Client: The target is the transcriptional regulator BetI from Thalassovita.

Target sequence: MKEQMTFDPKRRAWLQAMAEHVLREGLRDASLRPLARAAGTSDRMLIYHFGSKDGVISALLLHLAQALTSHLDEALPSGRAETAVAVVEEVRALMQSDLGQGYMRLWFDILSVAAQADGPHRQAGHVLSDLFEGWLQKRLPDPSQASAILTLYEGVLVMDALDLSARADAALDLLD

Starting binder: MPSAMLEIYAELIASLYPDYGDNEEKVREAVRKFLRKYEPDLDENSEEFDEVVEQLLELVLELQR

Modelled complex:
Amino acid sequence: MKEQMTFDPKRRAWLQAMAEHVLREGLRDASLRPLARAAGTSDRMLIYHFGSKDGVISALLLHLAQALTSHLDEALPSGRAETAVAVVEEVRALMQSDLGQGYMRLWFDILSVAAQADGPHRQAGHVLSDLFEGWLQKRLPDPSQASAILTLYEGVLVMDALDLSARADAALDLLD
Amino acid sequence: MPSAMLEIYAELIASLYPDYGDNEEKVREAVRKFLRKYEPDLDENSEEFDEVVEQLLELVLELQR
Repeated sequence: MKEQMTFDPKRRAWLQAMAEHVLREGLRDASLRPLARAAGTSDRMLIYHFGSKDGVISALLLHLAQALTSHLDEALPSGRAETAVAVVEEVRALMQSDLGQGYMRLWFDILSVAAQADGPHRQAGHVLSDLFEGWLQKRLPDPSQASAILTLYEGVLVMDALDLSARADAALDLLD
Repeated sequence: MPSAMLEIYAELIASLYPDYGDNEEKVREAVRKFLRKYEPDLDENSEEFDEVVEQLLELVLELQR
């Protein structure tokens, strides 16, 4: 008898708990132990279910990428904005919240690892970039600008993180 | 591919290609497109690739129900 493919609620609960932990504490430690502790299980159980350490990290980062996109959908207006600046400013403002700051710190942790090698962090970066581009395409007055606006927003994010928001503002003035 | 990864991929596919609903042929096409892009080391001409496609299709259709 063939088993029917179905979603496992235990794995979903583990991912949610690990995601909450990482949004508070970051993911610069390569160890699975903090993640297993957050999930209420063991390193061995995580590896058994996700295949490897890289598999656990990949699943977690992909889950977080999807969670961020869902938060954007829930928190921000649907439908097309009048200007690209309006869309960028809405995302920028959301990133100032406690939750947004958690995602921002995580994004920089991902980039630090992704810049050095292929692996789960680089894959997650590609997926998050694609999800955000799609999100922008649905809201920008000109959807063909999504890649350019995404790229500009990354610069805004960096300048805001460095407390150099006047430079971020200057970039947005070019969109006007 | 571990079942846990299939579950994550199915959710991502549903997010990346939401317009296909429960059209099985179009969902299979989206699954293939996803794997070609995000699993480039999985040989698309292999039996393993076809097996993963069918596993993901089942999960994506369950999400669409």

Consultant: All the structures and outcomes we discuss are model predictions, untested by experiment.

Client: Would S15V outcompete the starting binder?

Consultant: Plausibly not; they look evenly matched in the predictions. Binder Ser15, in helix 1, hydrogen-bonds to target Gln66. Valine has no hydroxyl for that bond and rests against target Leu131 instead, so a hydrophobic contact may offset the polar one. We keep the starting binder.

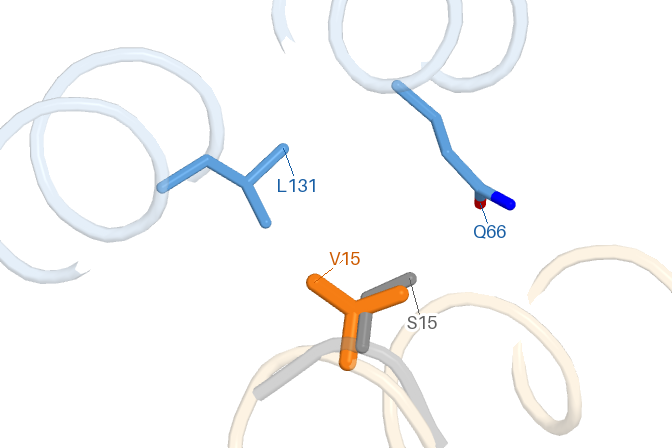
S15V, with the old side chain gray, the new one orange, and target Gln66 and Leu131 blue. Each close-up shows one of several predicted models, with close polar atoms joined by dashes; a bond that most other predictions lack is treated as absent in the text.

Client: Should E11K+L63A be considered a gain-of-binding design?

Consultant: No, it is predicted to lose binding. Binder Glu11 and Leu63, in helices 1 and 3, both contact target Phe7. Lysine keeps that contact but lacks the backbone hydrogen bond to target Gln66, while alanine falls short of the ring. Helix 3 also loses contacts with target Met5 and Thr6. Either mutation could be responsible.

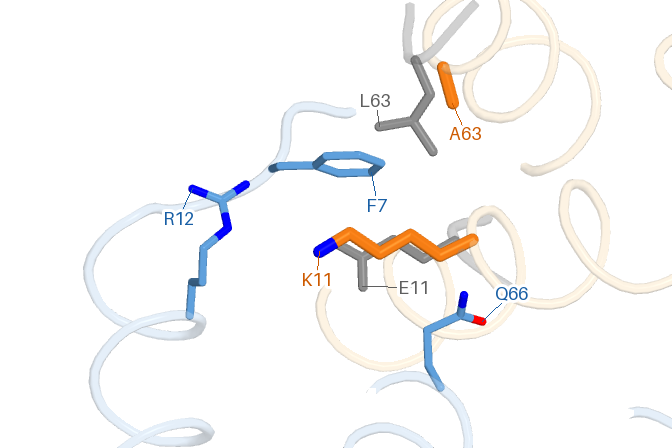
E11K+L63A with target Phe7, Arg12 and Gln66.

Client: For E58A, which way does binding move?

Consultant: Neither way appreciably, as modelled. Binder Glu58, in helix 3, lies against target Gln4 and Met5 and hydrogen-bonds to the latter's backbone. Alanine gives all this up, while binder Ser3 gains a hydrogen bond to target Arg11. The glutamate seems dispensable here.

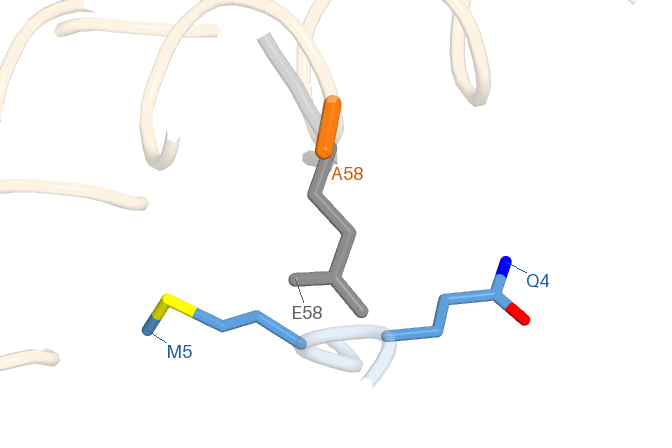
E58A with target Gln4 and Met5.

Client: Would I8F outcompete the best design so far?

Consultant: No, it is expected to lose by a wide margin. Binder Ile8, in helix 1, nestles among target Leu15, Ala59 and Leu62. With phenylalanine, the binder cannot be placed reliably, so there are no new contacts to interpret. The rigid ring is probably too bulky for this hydrophobic patch.

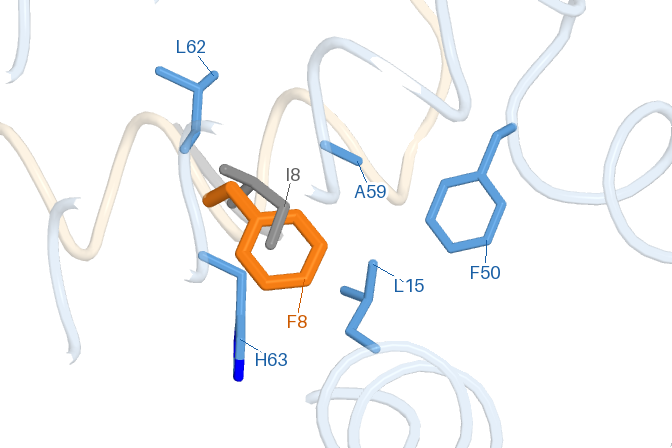
I8F with target Leu15, Phe50, Ala59, Leu62 and His63.

Client: Does I8M count as a gain in binding?

Consultant: No, predicted binding weakens. Methionine keeps target Leu62 and reaches His63, but leaves Leu15 and Ala59. As both replacements are hydrophobic, the site appears to prefer isoleucine's compact, branched shape.

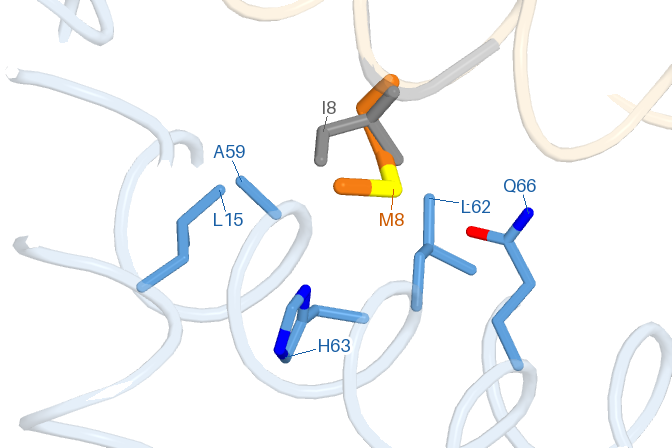
I8M with target Leu15, Ala59, Leu62 and His63.

Client: What is the direction of any change with E58S?

Consultant: Essentially no change is predicted. Serine only grazes target Met5, without glutamate's hydrogen bond to its backbone. As with alanine, shortening this side chain seems to cost little.

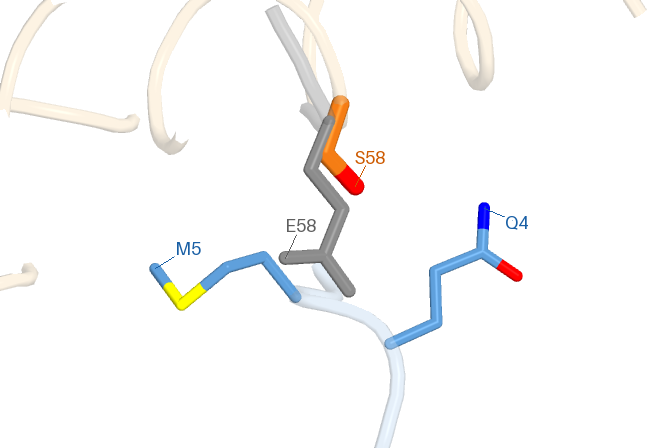
E58S with target Gln4 and Met5.

Client: Would E62Y beat the best design so far?

Consultant: Plausibly not; they are modelled as about equal. In binder helix 3, tyrosine leans on target Phe7 as glutamate does, while neighboring contacts with target Thr6 and the Met5 backbone are lost. The aromatic ring brings no evident net benefit, and we still keep the starting binder.

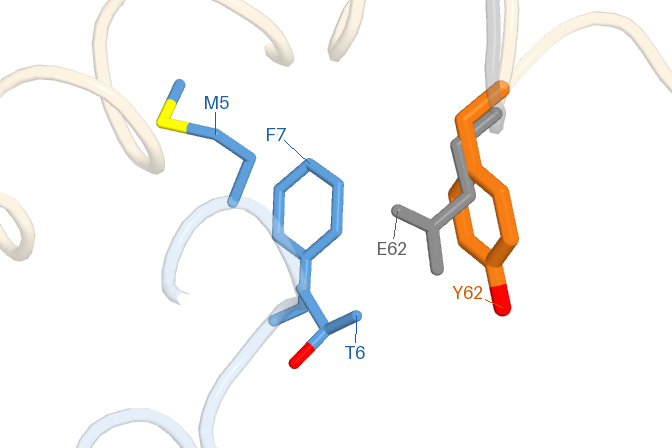
E62Y with target Met5, Thr6 and Phe7.

Client: Is E39R a gain-of-binding mutation?

Consultant: Yes, it is predicted to gain binding. Binder Glu39, in a loop, has no lasting target contact, and arginine just brushes target Gln123. Meanwhile, binder Met5 picks up target Gly55, and binder Tyr9 loses its hydrogen bond to target Gln123. These shifts do not explain the gain, though reducing the binder's negative charge might help. E39R is carried forward.

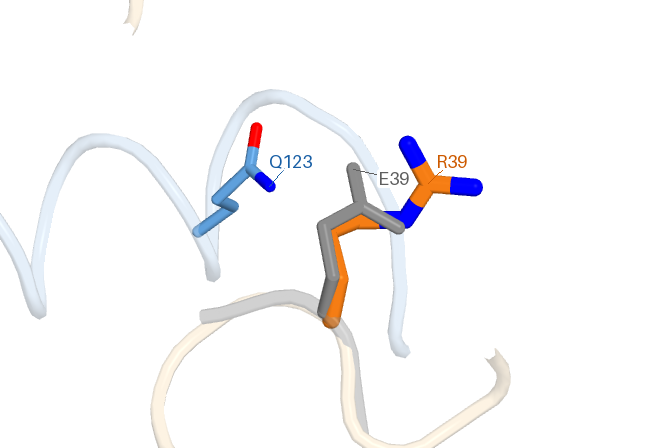
E39R with target Gln123.

Client: Which way does binding go when S3N+L12V is added?

Consultant: Upward: predicted binding improves. Both mutations are in binder helix 1. Asn3, like serine, only skims target Met5 and Arg11. Binder Leu12 sits against target Leu62, Gln66 and Val127, which the shorter valine hardly reaches. The contacts offer no clear reason, and neither mutation can be credited alone. Both join E39R in the best design so far.

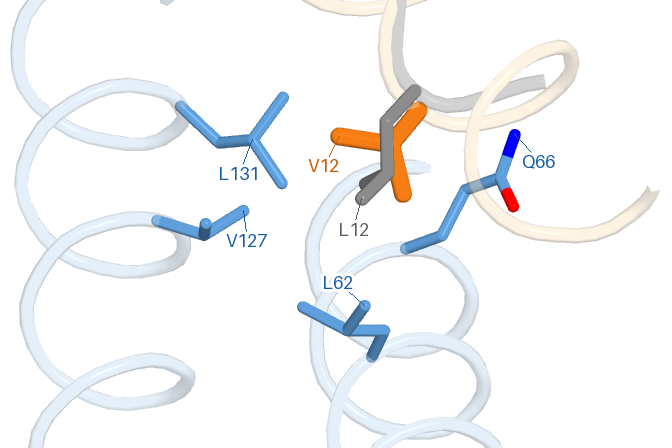
L12V with target Leu62, Gln66, Val127 and Leu131.

Client: Would M5F+Q55H outcompete that design?

Consultant: No, it would be expected to lose. In binder helix 1, replacing Met5 with phenylalanine keeps target Gly55 but trades Ala59 for Ser58. Binder Pro2 also leaves target Phe50, and binder Glu11 loses its backbone bond to target Gln66. In helix 3, His55 touches target Met5 as glutamine does. The phenyl ring may displace helix 1, but its effect is not isolated.

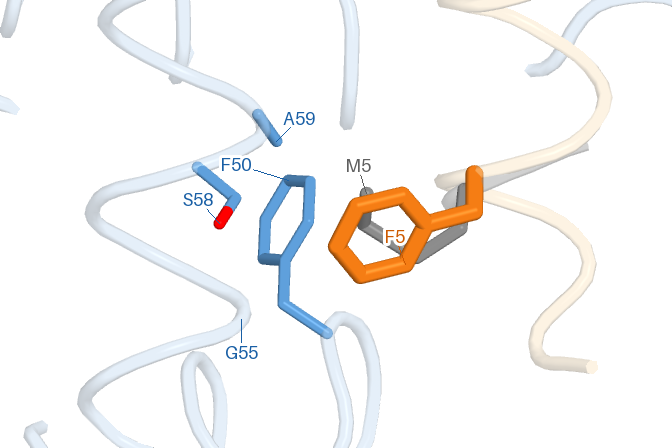
M5F with target Phe50, Gly55, Ser58 and Ala59.

Client: Should Y38I+L59T be considered a gain?

Consultant: No, it loses binding in the predictions. Binder Tyr38, in helix 2, lies against target His126 and Val127, hydrogen-bonds to Asp130 and makes a backbone bond to Gln123. Isoleucine contacts target Leu62 and Gln123 with neither bond. Binder Leu59, in helix 3, spans target Met5, Thr6 and Phe7, whereas threonine reaches only Phe7. Both losses could matter.

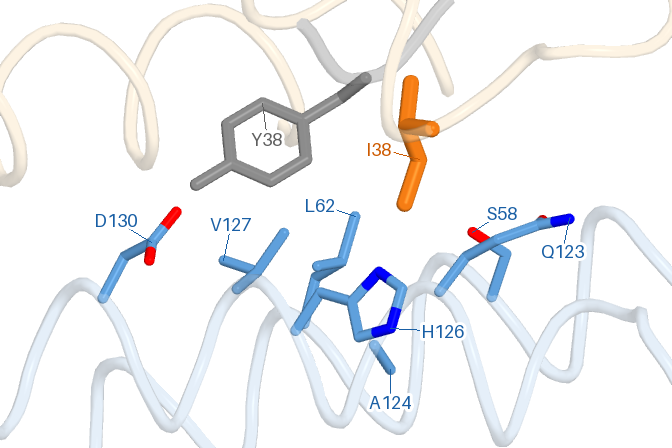
Y38I with target Leu62, Gln123, His126, Val127 and Asp130.

Client: For E7S, in which direction does binding shift, if any?

Consultant: Downward: computed binding deteriorates. Binder Glu7, in helix 1, rests on target Phe7, hydrogen-bonds to the backbone of Asp8 and forms a salt bridge with Arg11. Serine retains only the Phe7 contact, presumably lacking the reach and charge for the others.

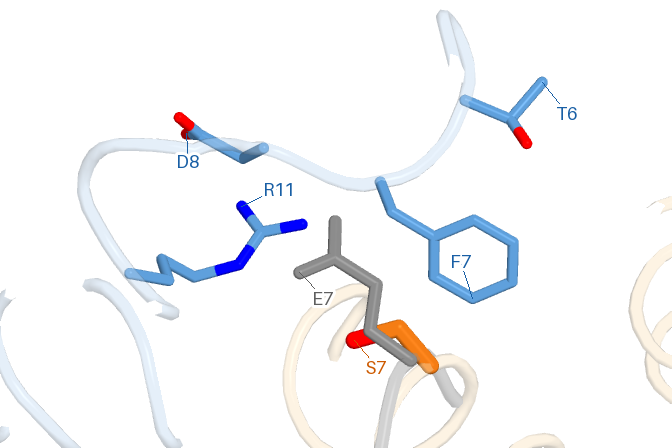
E7S with target Phe7, Asp8 and Arg11.

Client: Would E7Y win against the best design so far?

Consultant: No, it is predicted to lose heavily. Tyrosine also keeps target Phe7 while forfeiting both polar interactions, and binder Ile8 comes away from target His63. Bulk may compound the missing carboxylate by disturbing nearby packing.

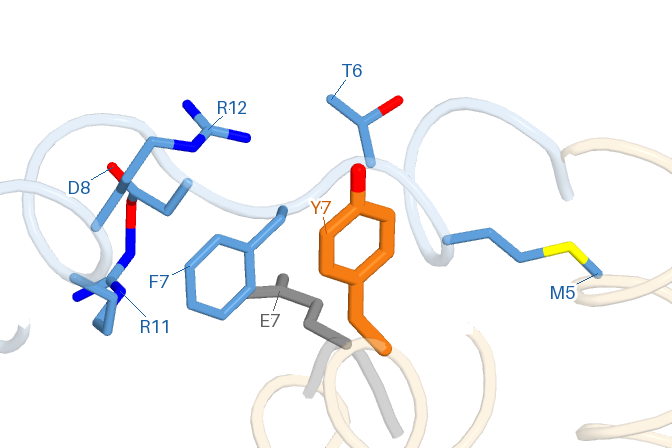
E7Y with target Phe7, Asp8 and Arg11.

Client: Is S15V+E58S a gain-of-binding design?

Consultant: No, modelled binding falls. Binder Val15 exchanges serine's bond to target Gln66 for contacts with Thr69 and Leu131, and binder Ser58 lets go of target Met5. Binder Glu11's backbone bond to target Gln66 disappears too. Each mutation alone looks neutral in the starting binder, so small costs may add up, or the retained mutations may change what is tolerated.

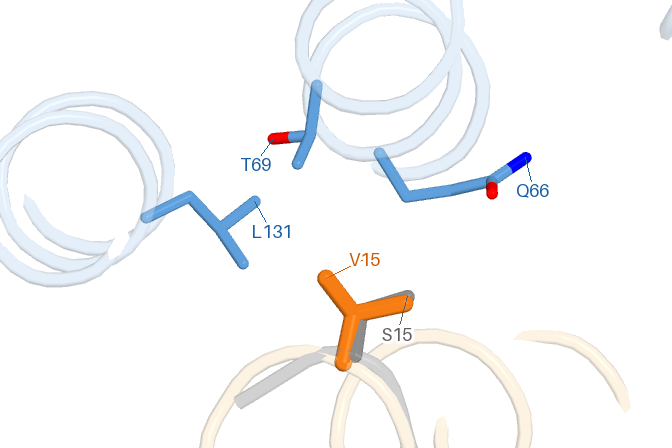
S15V with target Gln66, Thr69 and Leu131.

Client: Where does L6M+E7R take binding?

Consultant: Sharply downward, as predicted. In binder helix 1, Met6 loses leucine's contact with target Met5. Binder Arg7 touches that residue instead, abandoning target Phe7, Asp8 and Arg11. Repulsion from Arg11 is plausible, and the result fits the other replacements of Glu7, although L6M may contribute.

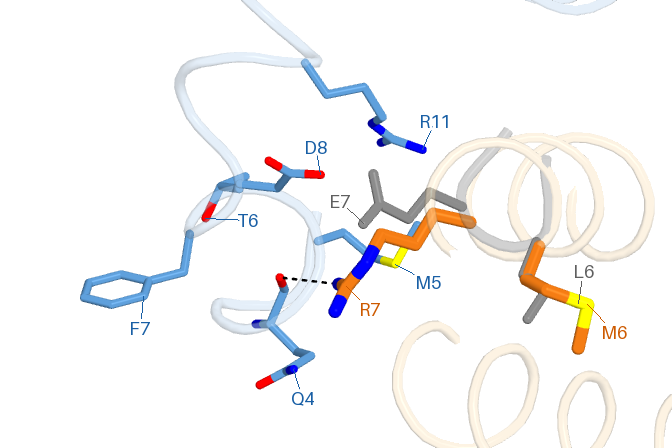
L6M+E7R with target Met5, Phe7, Asp8 and Arg11.

Client: Would V12L+L63I outcompete the best design so far?

Consultant: No, it would likely lose, according to the predictions. Restoring binder Leu12 brings back packing against target Leu62 and Val127, and binder Ile8 shifts from target His63 to Leu15. Binder Ile63 contacts target Phe7 as leucine does. Valine may suit position 12 better, or the altered branching at 63 may hurt; the contacts do not settle it.

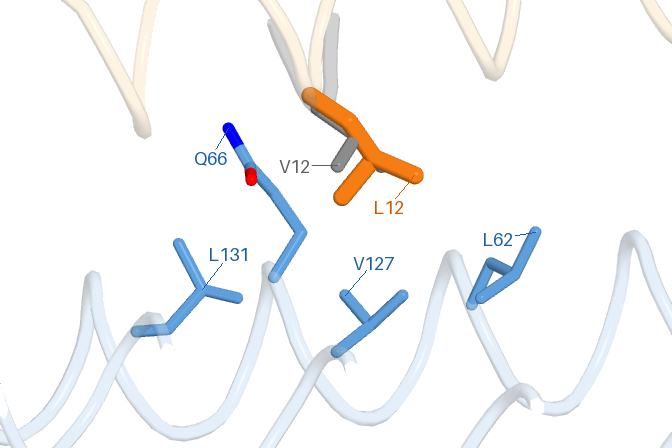
V12L with target Leu62, Gln66, Val127 and Leu131.

Client: Which design is best overall?

Consultant: S3N+L12V+E39R, which is predicted to bind far better than the starting binder.

Its sequence: MPNAMLEIYAEVIASLYPDYGDNEEKVREAVRKFLRKYRPDLDENSEEFDEVVEQLLELVLELQR

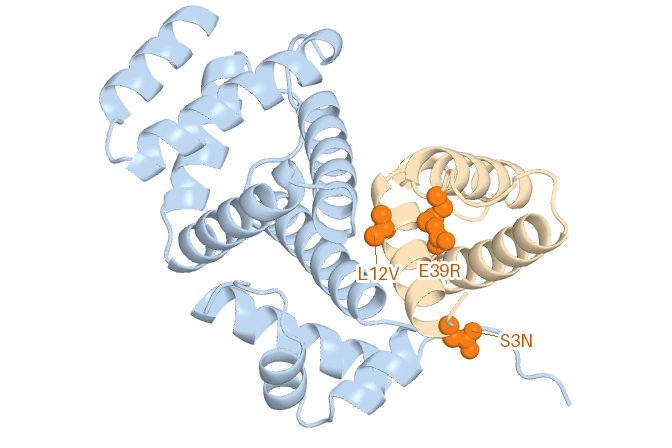
The whole complex, with the target pale blue, the binder pale orange and the S3N+L12V+E39R side chains as orange spheres.

Client: What does this target want from a binder?

Consultant: In binder helix 1, the predictions most clearly favor glutamate at 7, for target Arg11 and the Asp8 backbone, and isoleucine at 8, against target Ala59 and Leu62. Paired mutations give less direct support to binder Met5 beside target Gly55 and Ala59, binder Tyr38 bonding to target Asp130, and binder Leu59 and Leu63 around target Phe7.

They also favor arginine at binder position 39 and Asn3 together with Val12, despite their light contacts. Binder positions 15, 58 and 62 tolerate the single mutations discussed, but changing 15 and 58 together is disfavored. Above all, the predictions argue against removing the carboxylate at 7 or putting a bulky ring at 8.